The starting design is a 68-residue minibinder that lays a four-stranded sheet against thymine-DNA glycosylase, a DNA repair enzyme from Aeropyrum pernix.

Target sequence: MLFLDKGRIEALRRRLIEWYRVYGDKDLPWRNTADPWAILVAAFLLRKTTARQVVRVYEEFLRRYPNPKALASAREDEVRELIRPLGIEHQRAKHLIELAKHIEARYGGRIPCSKEKLKELPGVGDYIASEVLLAACGSPEPLLDRNMIRILERVLGVKSAKKRPHTDPKMWSTARRIVPKDPDMAKEFNYGMLDLARKICTARKPLCTECPLNDICIYYNND

Starting design: MNYSFKKETKKLRIRVEILPREKGIIVNIALIEKEENMMAGPITMYFPKDMSLEKIVEIVKEELKQFD

Modelled complex:
């Protein structure tokens, strides 16, 4: 029987943030903006696409479509051509233009700092809403995806009873308890989780001997 | 090392983050309208790598006076 003790949570936060500051992908453009439009664009472009691929088109995309108004009036074929290197460009161009039109129609081109209102936008669920709240609104929301879920389960033994843990309200509330409340630390923690999951704590053959969390990790120490 | 601070006016919550990076120092100023909890749009500023944090904070605080 495992309890989420304060000492383990604090150790997780400290070690992950220290690791992120040295090894994290701090220079990704979408991690260095507070513009909610720029964050939404990144979130949509990153769907089924690597950060390396998105970096190749991201800055040009925002130069052409710096706000929802610009994209709402764009020709779909021009958007498709710009994002063609990423693939899925037919669906993605339509989804991005639809998003821009809804932001224009509902909010006059501004983007709300409300999870409920963000989720009313087409293609915006809990995860993307949390990305905007975290990066643009200073809210210490968890970026709760399969990556964070895997790390929380392995390191702390946190499990969901549901087949889709990312939809579990208990998983979201637990993740909120673990994410630091200070907004700067919350961003570093969340980005650290994503980068650790990609570089070290991979789904298959995790590199546990190189992991900054290995001495507190249940998965590593109980097998 | 990143640095941040907050300012509140009657109408706005303001969050400033100062991000030292390889090419220089990025400052993001998030402006949130309290009434509808709406983003008013960020202000972004860029500073050379060698400018001190103290000087950057001074310049940013002067810029924020327009919202008083």
């Amino acid at each position: 029987m495992l309890f989420l003790d304060k000492g383990r949570i604090e150790a997780l936060r400290r070690r992950l943030i220290e690791w992120y500051r040295v090894y994290g992908d701090k220079d990704l453009p979408w991690r260095n903006t507070a513009d909610p439009w720029a964050i939404l664009v990144a979130a949509f472009l990153l769907r089924k696409t690597t950060a390396r691929q998105v970096v190749r088109v991201y800055e040009e995309f925002l130069r052409r479509y710096p706000n929802p108004k610009a994209l709402a009036s764009a020709r779909e074929d021009e958007v498709r051509e710009l994002i063609r290197p990423l693939g899925i460009e037919h669906q993605r161009a339509k989804h991005l233009i639809e998003l821009a039109k809804h932001i224009e129609a509902r909010y006059g081109g501004r983007i709300p700092c409300s999870k409920e209102k963000l989720k009313e936008l087409p293609g915006v669920g809990d995860y993307i809403a949390s990305e905007v709240l975290l990066a643009a609104c200073g809210s210490p929301e968890p970026l709760l995806d399969r990556n964070m879920i895997r790390i929380l389960e392995r390191v702390l033994g946190v499990k969901s009873a549901k087949k889709r843990p990312h939809t579990d309200p208990k998983m979201w509330s637990t993740a909120r308890r673990i994410v630091p409340k200070d907004p700067d630390m919350a961003k570093e923690f969340n980005y650290g989780m994503l980068d650790l999951a990609r570089k070290i704590c991979t789904a298959r053959k995790p590199l546990c001997t190189e992991c900054p969390l290995n001495d507190i990790c249940i998965y590593y120490n109980n097998d | 090392m990143n640095y941040s601070f907050k300012k509140e006016t009657k109408k706005l919550r303001i969050r400033v983050e100062i991000l030292p990076r390889e090419k220089g120092i990025i400052v993001n100023i998030a402006l949130i309208e309290k009434e509808e909890n709406m983003m008013a749009g960020p202000i972004t500023m860029y500073f050379p790598k060698d400018m001190s944090l103290e000087k950057i904070v001074e310049i940013v605080k002067e810029e924020l006076k327009q919202f008083d």

On the binder's fourth strand, N37 and M39 pair backbone to backbone with target C113 and I111, while M38 rests on target Y107 and R110 to P112. The middle strands meet the loop around target N32, and the first two reach the helix bearing target D184. Nothing here is measured in a laboratory: every structure and every effect is a computed prediction.

## Design 1: E17S/P42H

Binder E17, on strand 2, forms a salt bridge with target K187 but sits near the like-charged D184. Binder P42, on strand 4, touches target A34 and D35. Consider E17S/P42H, which tends to leave predicted binding alone. The serine hydrogen-bonds to target D184 and the histidine to D35, perhaps only repaying the lost salt bridge. The start remains the working design.

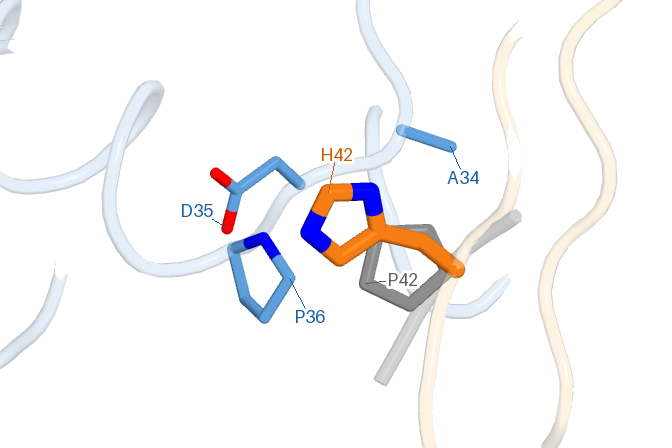
P42H, with the old side chain in gray, the new one in orange and target A34, D35 and P36 in blue. Here and below, any dashes link polar atoms that lie close in one sampled model; some don't hold up in repeat predictions, and the text doesn't count them.

## Design 2: N28P

Binder N28, on strand 3, hydrogen-bonds to the backbone of target N32 and touches T33 and A34. The N28P variant is predicted to bind about as well as the working design and is set aside. Proline keeps the packing without the hydrogen bond, suggesting that bond is dispensable.

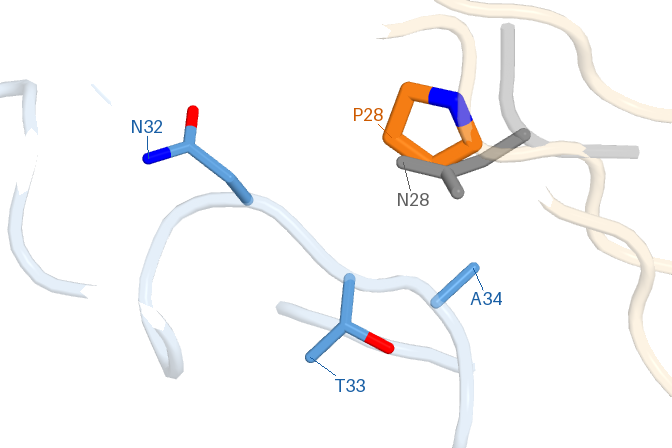
N28P beside target N32, T33 and A34.

## Design 3: P42H

The change is P42H alone, where proline meets target A34 and D35. The predicted hold is tighter, and this becomes the working design. Histidine lies against target D35. A polar ring may suit that acidic neighbor, though the contacts hardly explain the gain.

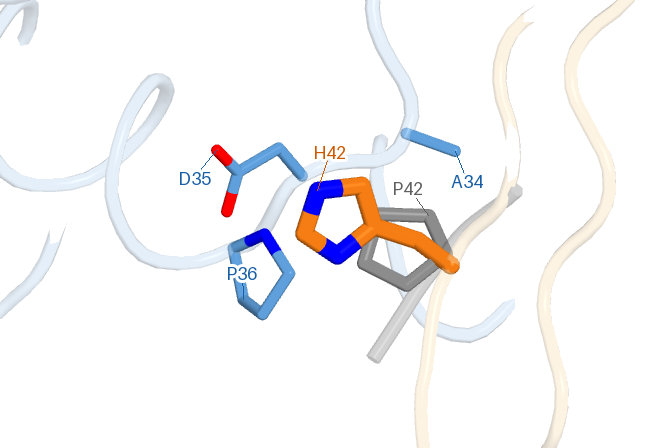
P42H beside target A34, D35 and P36.

## Design 4: E8N

Binder E8, on strand 1, has no lasting contact with the target. Following E8N, the binder is expected to bind as strongly as before. Asparagine also stays clear, so the charge here probably matters little. E8 stays.

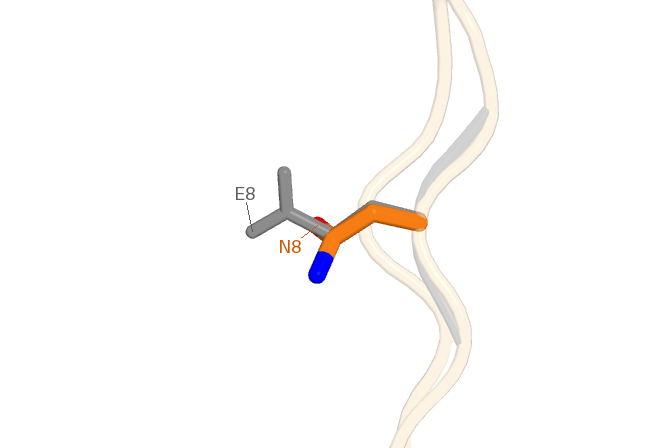
E8N, with no target residue near enough to draw.

## Design 5: E17S/N28P

Binder E17 faces target D184 and K187, and binder N28 bonds to the backbone of target N32. Consider E17S/N28P, which tends to improve modelled binding. Both replacements join H42 in the working design.

Serine trades the attraction to target K187 and the repulsion from D184 for a hydrogen bond to D184. Proline settles on target N32 and T33, and binder H42 now reaches target A34. Neither replacement helped in its earlier setting, so the gain seems to depend on the combination.

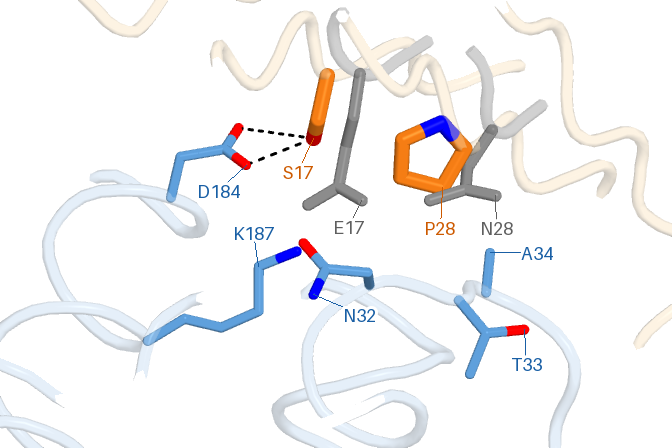
N28P and E17S with target N32, T33, A34, D184 and K187.

## Design 6: P28N/M39I

Binder P28 touches target N32 and T33, while binder M39 sits among target P36, C113 and A136. The P28N/M39I variant is predicted to bind less avidly than the working design and is dropped.

Asparagine regains its hydrogen bond. Isoleucine keeps the backbone pairing but shifts from target A136 to I111 and C137, and binder R15 loses its salt bridge to target D184. A shorter, branched side chain may fit less well, but losing the proline could equally be responsible.

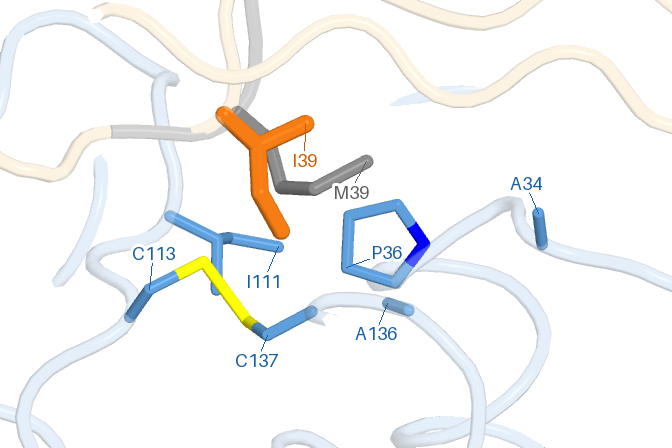
M39I among target P36, I111, C113, A136 and C137.

## Design 7: K6R/E58K

The change is K6R/E58K, on strand 1 and the binder's helix, where neither residue steadily touches the target. The predicted hold is neither tighter nor looser, and the pair is not kept. Arginine forms salt bridges with target D182 and D184 and touches P183. Such surface pairs may barely repay the cost of shedding water.

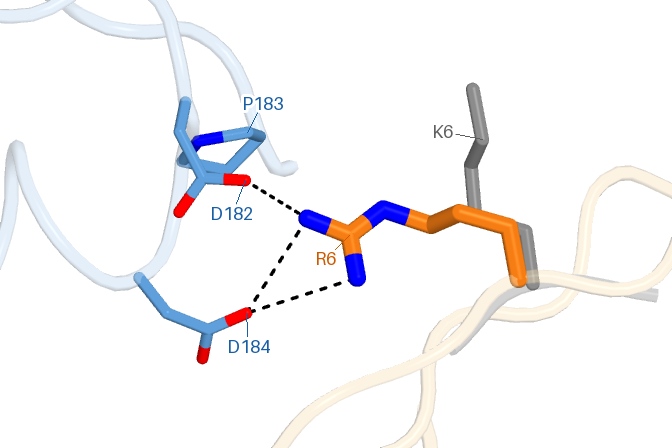
K6R beside target D182, P183 and D184.

## Design 8: P20G/H42N

Binder P20, on strand 2, has no regular target partner, and binder H42 lies on target A34 and D35. Following P20G/H42N, the binder is predicted to bind far more weakly, and the pair is dropped. No reliable placement emerges, so new contacts cannot be read. Glycine may loosen the strand, but this design cannot separate the replacements.

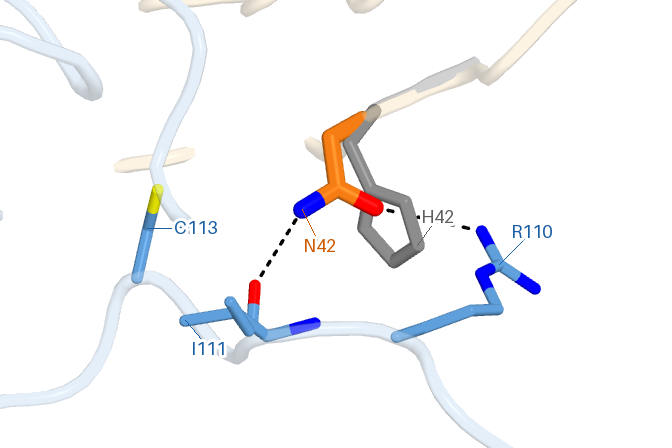
H42N, with the old binder overlaid on the new pose, near target R110, I111 and C113.

## Design 9: K6R

Binder K6 makes no lasting target contact. Consider K6R alone, which tends to leave predicted binding unchanged. Arginine again pairs with target D182 and D184, which suggests those salt bridges are worth little. The working design stands.

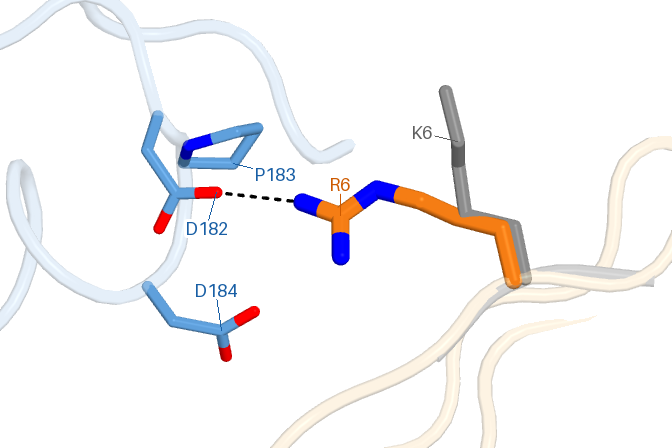
K6R near target D182, P183 and D184.

## Design 10: K6R/E8N

Neither of these strand 1 residues steadily engages the target. The K6R/E8N variant is expected to bind about as well as the working design and is set aside. Arginine only rests on target P183 and asparagine stays clear, hinting that the earlier salt bridges are loosely held.

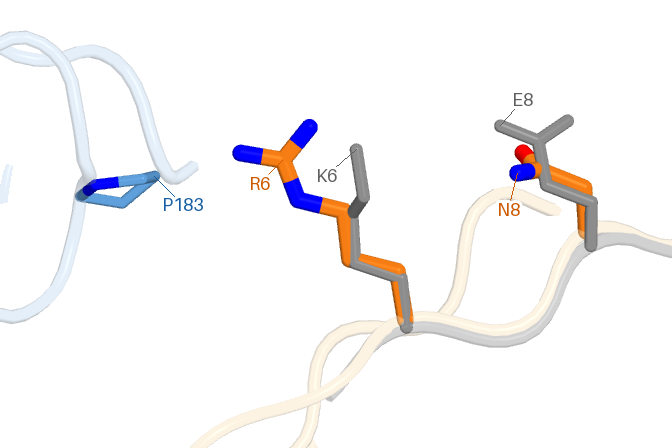
K6R and E8N with target P183.

## Design 11: K6R/E35K/M51A/E58K

The change is K6R/E35K/M51A/E58K, across strand 1, loop and helix positions that all lack firm target contacts. The modelled hold is no different, and none is kept. Arginine grazes target D182 and P183, and the others stay away. Binder E36 gains a salt bridge to target R110 as binder M39 loses its backbone bond there, possibly an even trade.

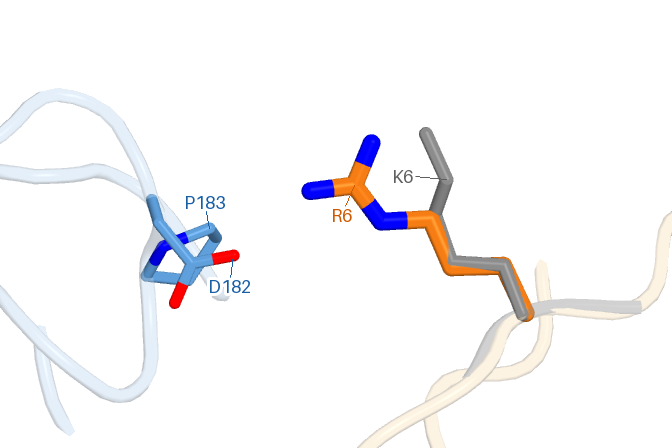
K6R beside target D182 and P183.

## Design 12: K6R/E33D/Y46R/V57I

Binder E33, on strand 3, forms a salt bridge with target R110. Binder K6, Y46 (strand 4) and V57 (helix) have no stable target contacts. Following K6R/E33D/Y46R/V57I, the binder is predicted to bind slightly more strongly, and all four enter the working design.

Binder R6 touches target P183. The shorter D33 scarcely reaches target R110, and binder E36 takes over that salt bridge. Binder R46 and I57 remain off the interface, and R15 loses its pairing with target D184. No single replacement can be credited with the small gain.

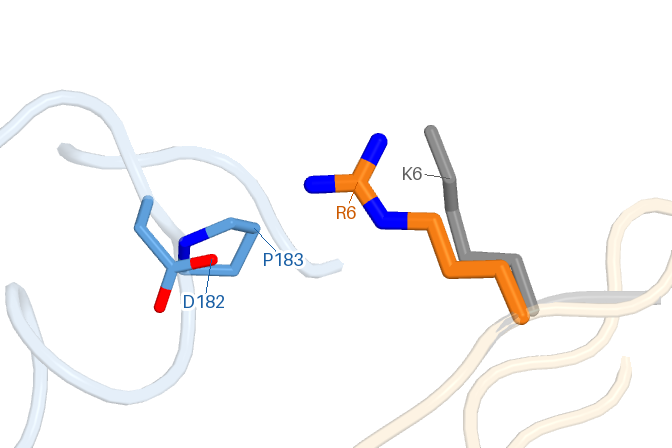
K6R near target D182 and P183.

## Design 13: N2Y/R21Y

Binder N2 hydrogen-bonds to target E188. Binder R21, on strand 2, lies along target K26 and N32 and hydrogen-bonds to both. Consider N2Y/R21Y, which tends to worsen predicted binding and is dropped. Binder Y2 loses touch with the target, while Y21 leans on target D27 and N32 without hydrogen bonds. Aromatic packing seems a poor substitute for the lost polar contacts, though either replacement could dominate.

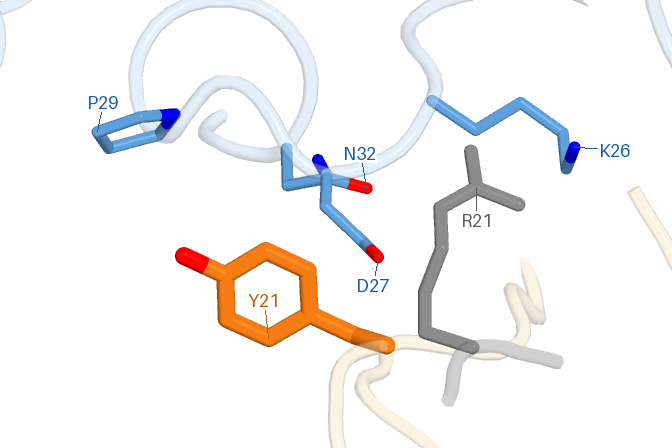
R21Y among target K26, D27, P29 and N32.

## Design 14: L19Q/I26T/A30L/M39Y

On the binder's middle strands, L19 brushes target R31 and N32, I26 rests on target N32, and A30 grazes target A34 and A136. Binder M39 nestles among target P36, C113, A136 and C137. The L19Q/I26T/A30L/M39Y variant is predicted to bind far less avidly than the working design and is dropped. Its placement is too uncertain to assign contacts. Leucine and tyrosine may crowd the site, or the polar replacements may weaken packing.

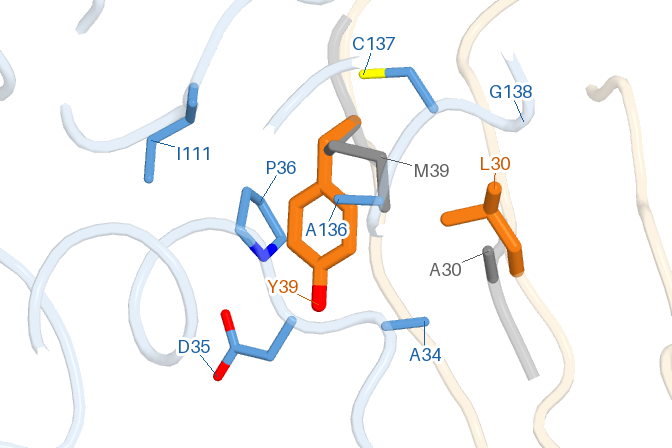
M39Y and A30L near target A34, P36, I111, A136 and C137.

## Design 15: H42N

The change is H42N alone, facing target A34 and D35. The predicted hold is neither tighter nor looser, and H42 stays. Asparagine touches the same pair, so a ring appears unnecessary. The collapse in design 8 therefore probably involves P20G, alone or in combination.

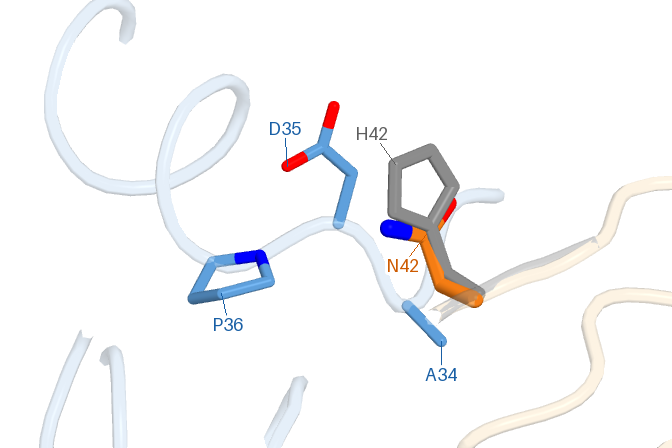
H42N beside target A34, D35 and P36.

## Design 16: E22N/H42I

Binder E22, in a loop, sits near the like-charged target D27, and binder H42 covers target A34 and D35. Following E22N/H42I, the binder is expected to bind more weakly, and neither replacement is kept.

Asparagine hydrogen-bonds to target D27 and isoleucine extends its packing to target P36. However, binder P28 loses target N32 and binder M39 loses target C137. A nonpolar group may suit target D35 poorly, as proline seems to, but E22N could share the cost.

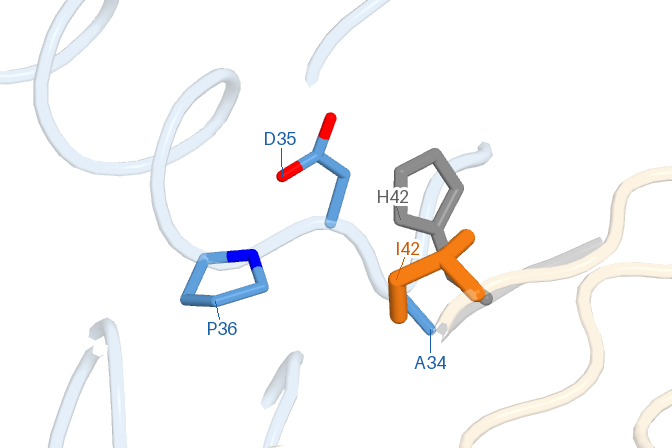
H42I beside target A34, D35 and P36.

## Design 17: A40E

Binder A40, on strand 4, only just reaches target R110. The A40E variant is predicted to bind about as well as the working design and is set aside. Glutamate forms a salt bridge with target R110, but binder M39 loses its backbone bond there and packing on target N32 thins, perhaps cancelling the benefit.

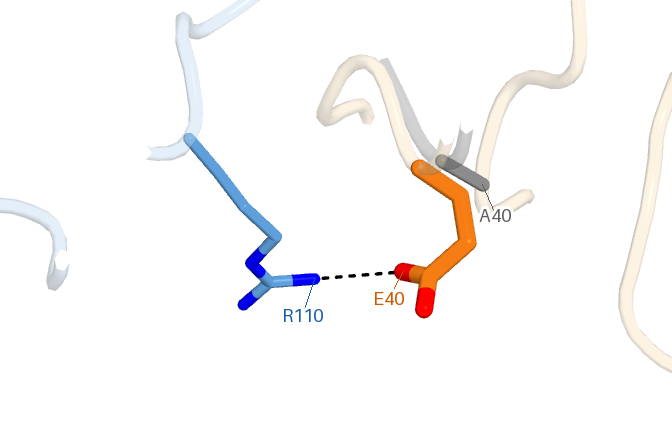
A40E beside target R110.

## What this target wants

The best design overall is design 12, which carries K6R/E17S/N28P/E33D/P42H/Y46R/V57I. Its interface is confidently modelled, and its predicted binding is far better than the start's.

Final design: MNYSFRKETKKLRIRVSILPREKGIIVPIALIDKEENMMAGHITMRFPKDMSLEKIIEIVKEELKQFD

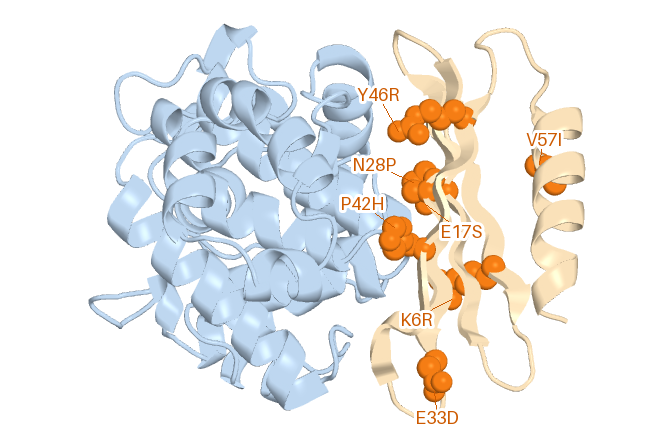
The final complex, with the target in pale blue, the binder in pale orange and side chains that differ from the start as orange spheres.

The predictions favor a fourth strand that pairs with target I111 and C113 through binder M39 and N37, with flexible nonpolar side chains at 38 and 39. They favor a small, neutral hydrogen-bonding residue at binder 17, facing target D184, together with proline at 28 against the target's N32 loop. At binder 42, polar histidine or asparagine suits target D35.

They also argue for keeping binder P20, M39, the hydrogen-bonding N2 and R21, and the nonpolar L19, I26 and small A30. Glycine at 20, tyrosine at 2, 21 or 39, and isoleucine at 39 or 42 are best avoided, though each was tried only alongside other replacements. Extra salt bridges from binder 6 or 40 bring no predicted gain on their own.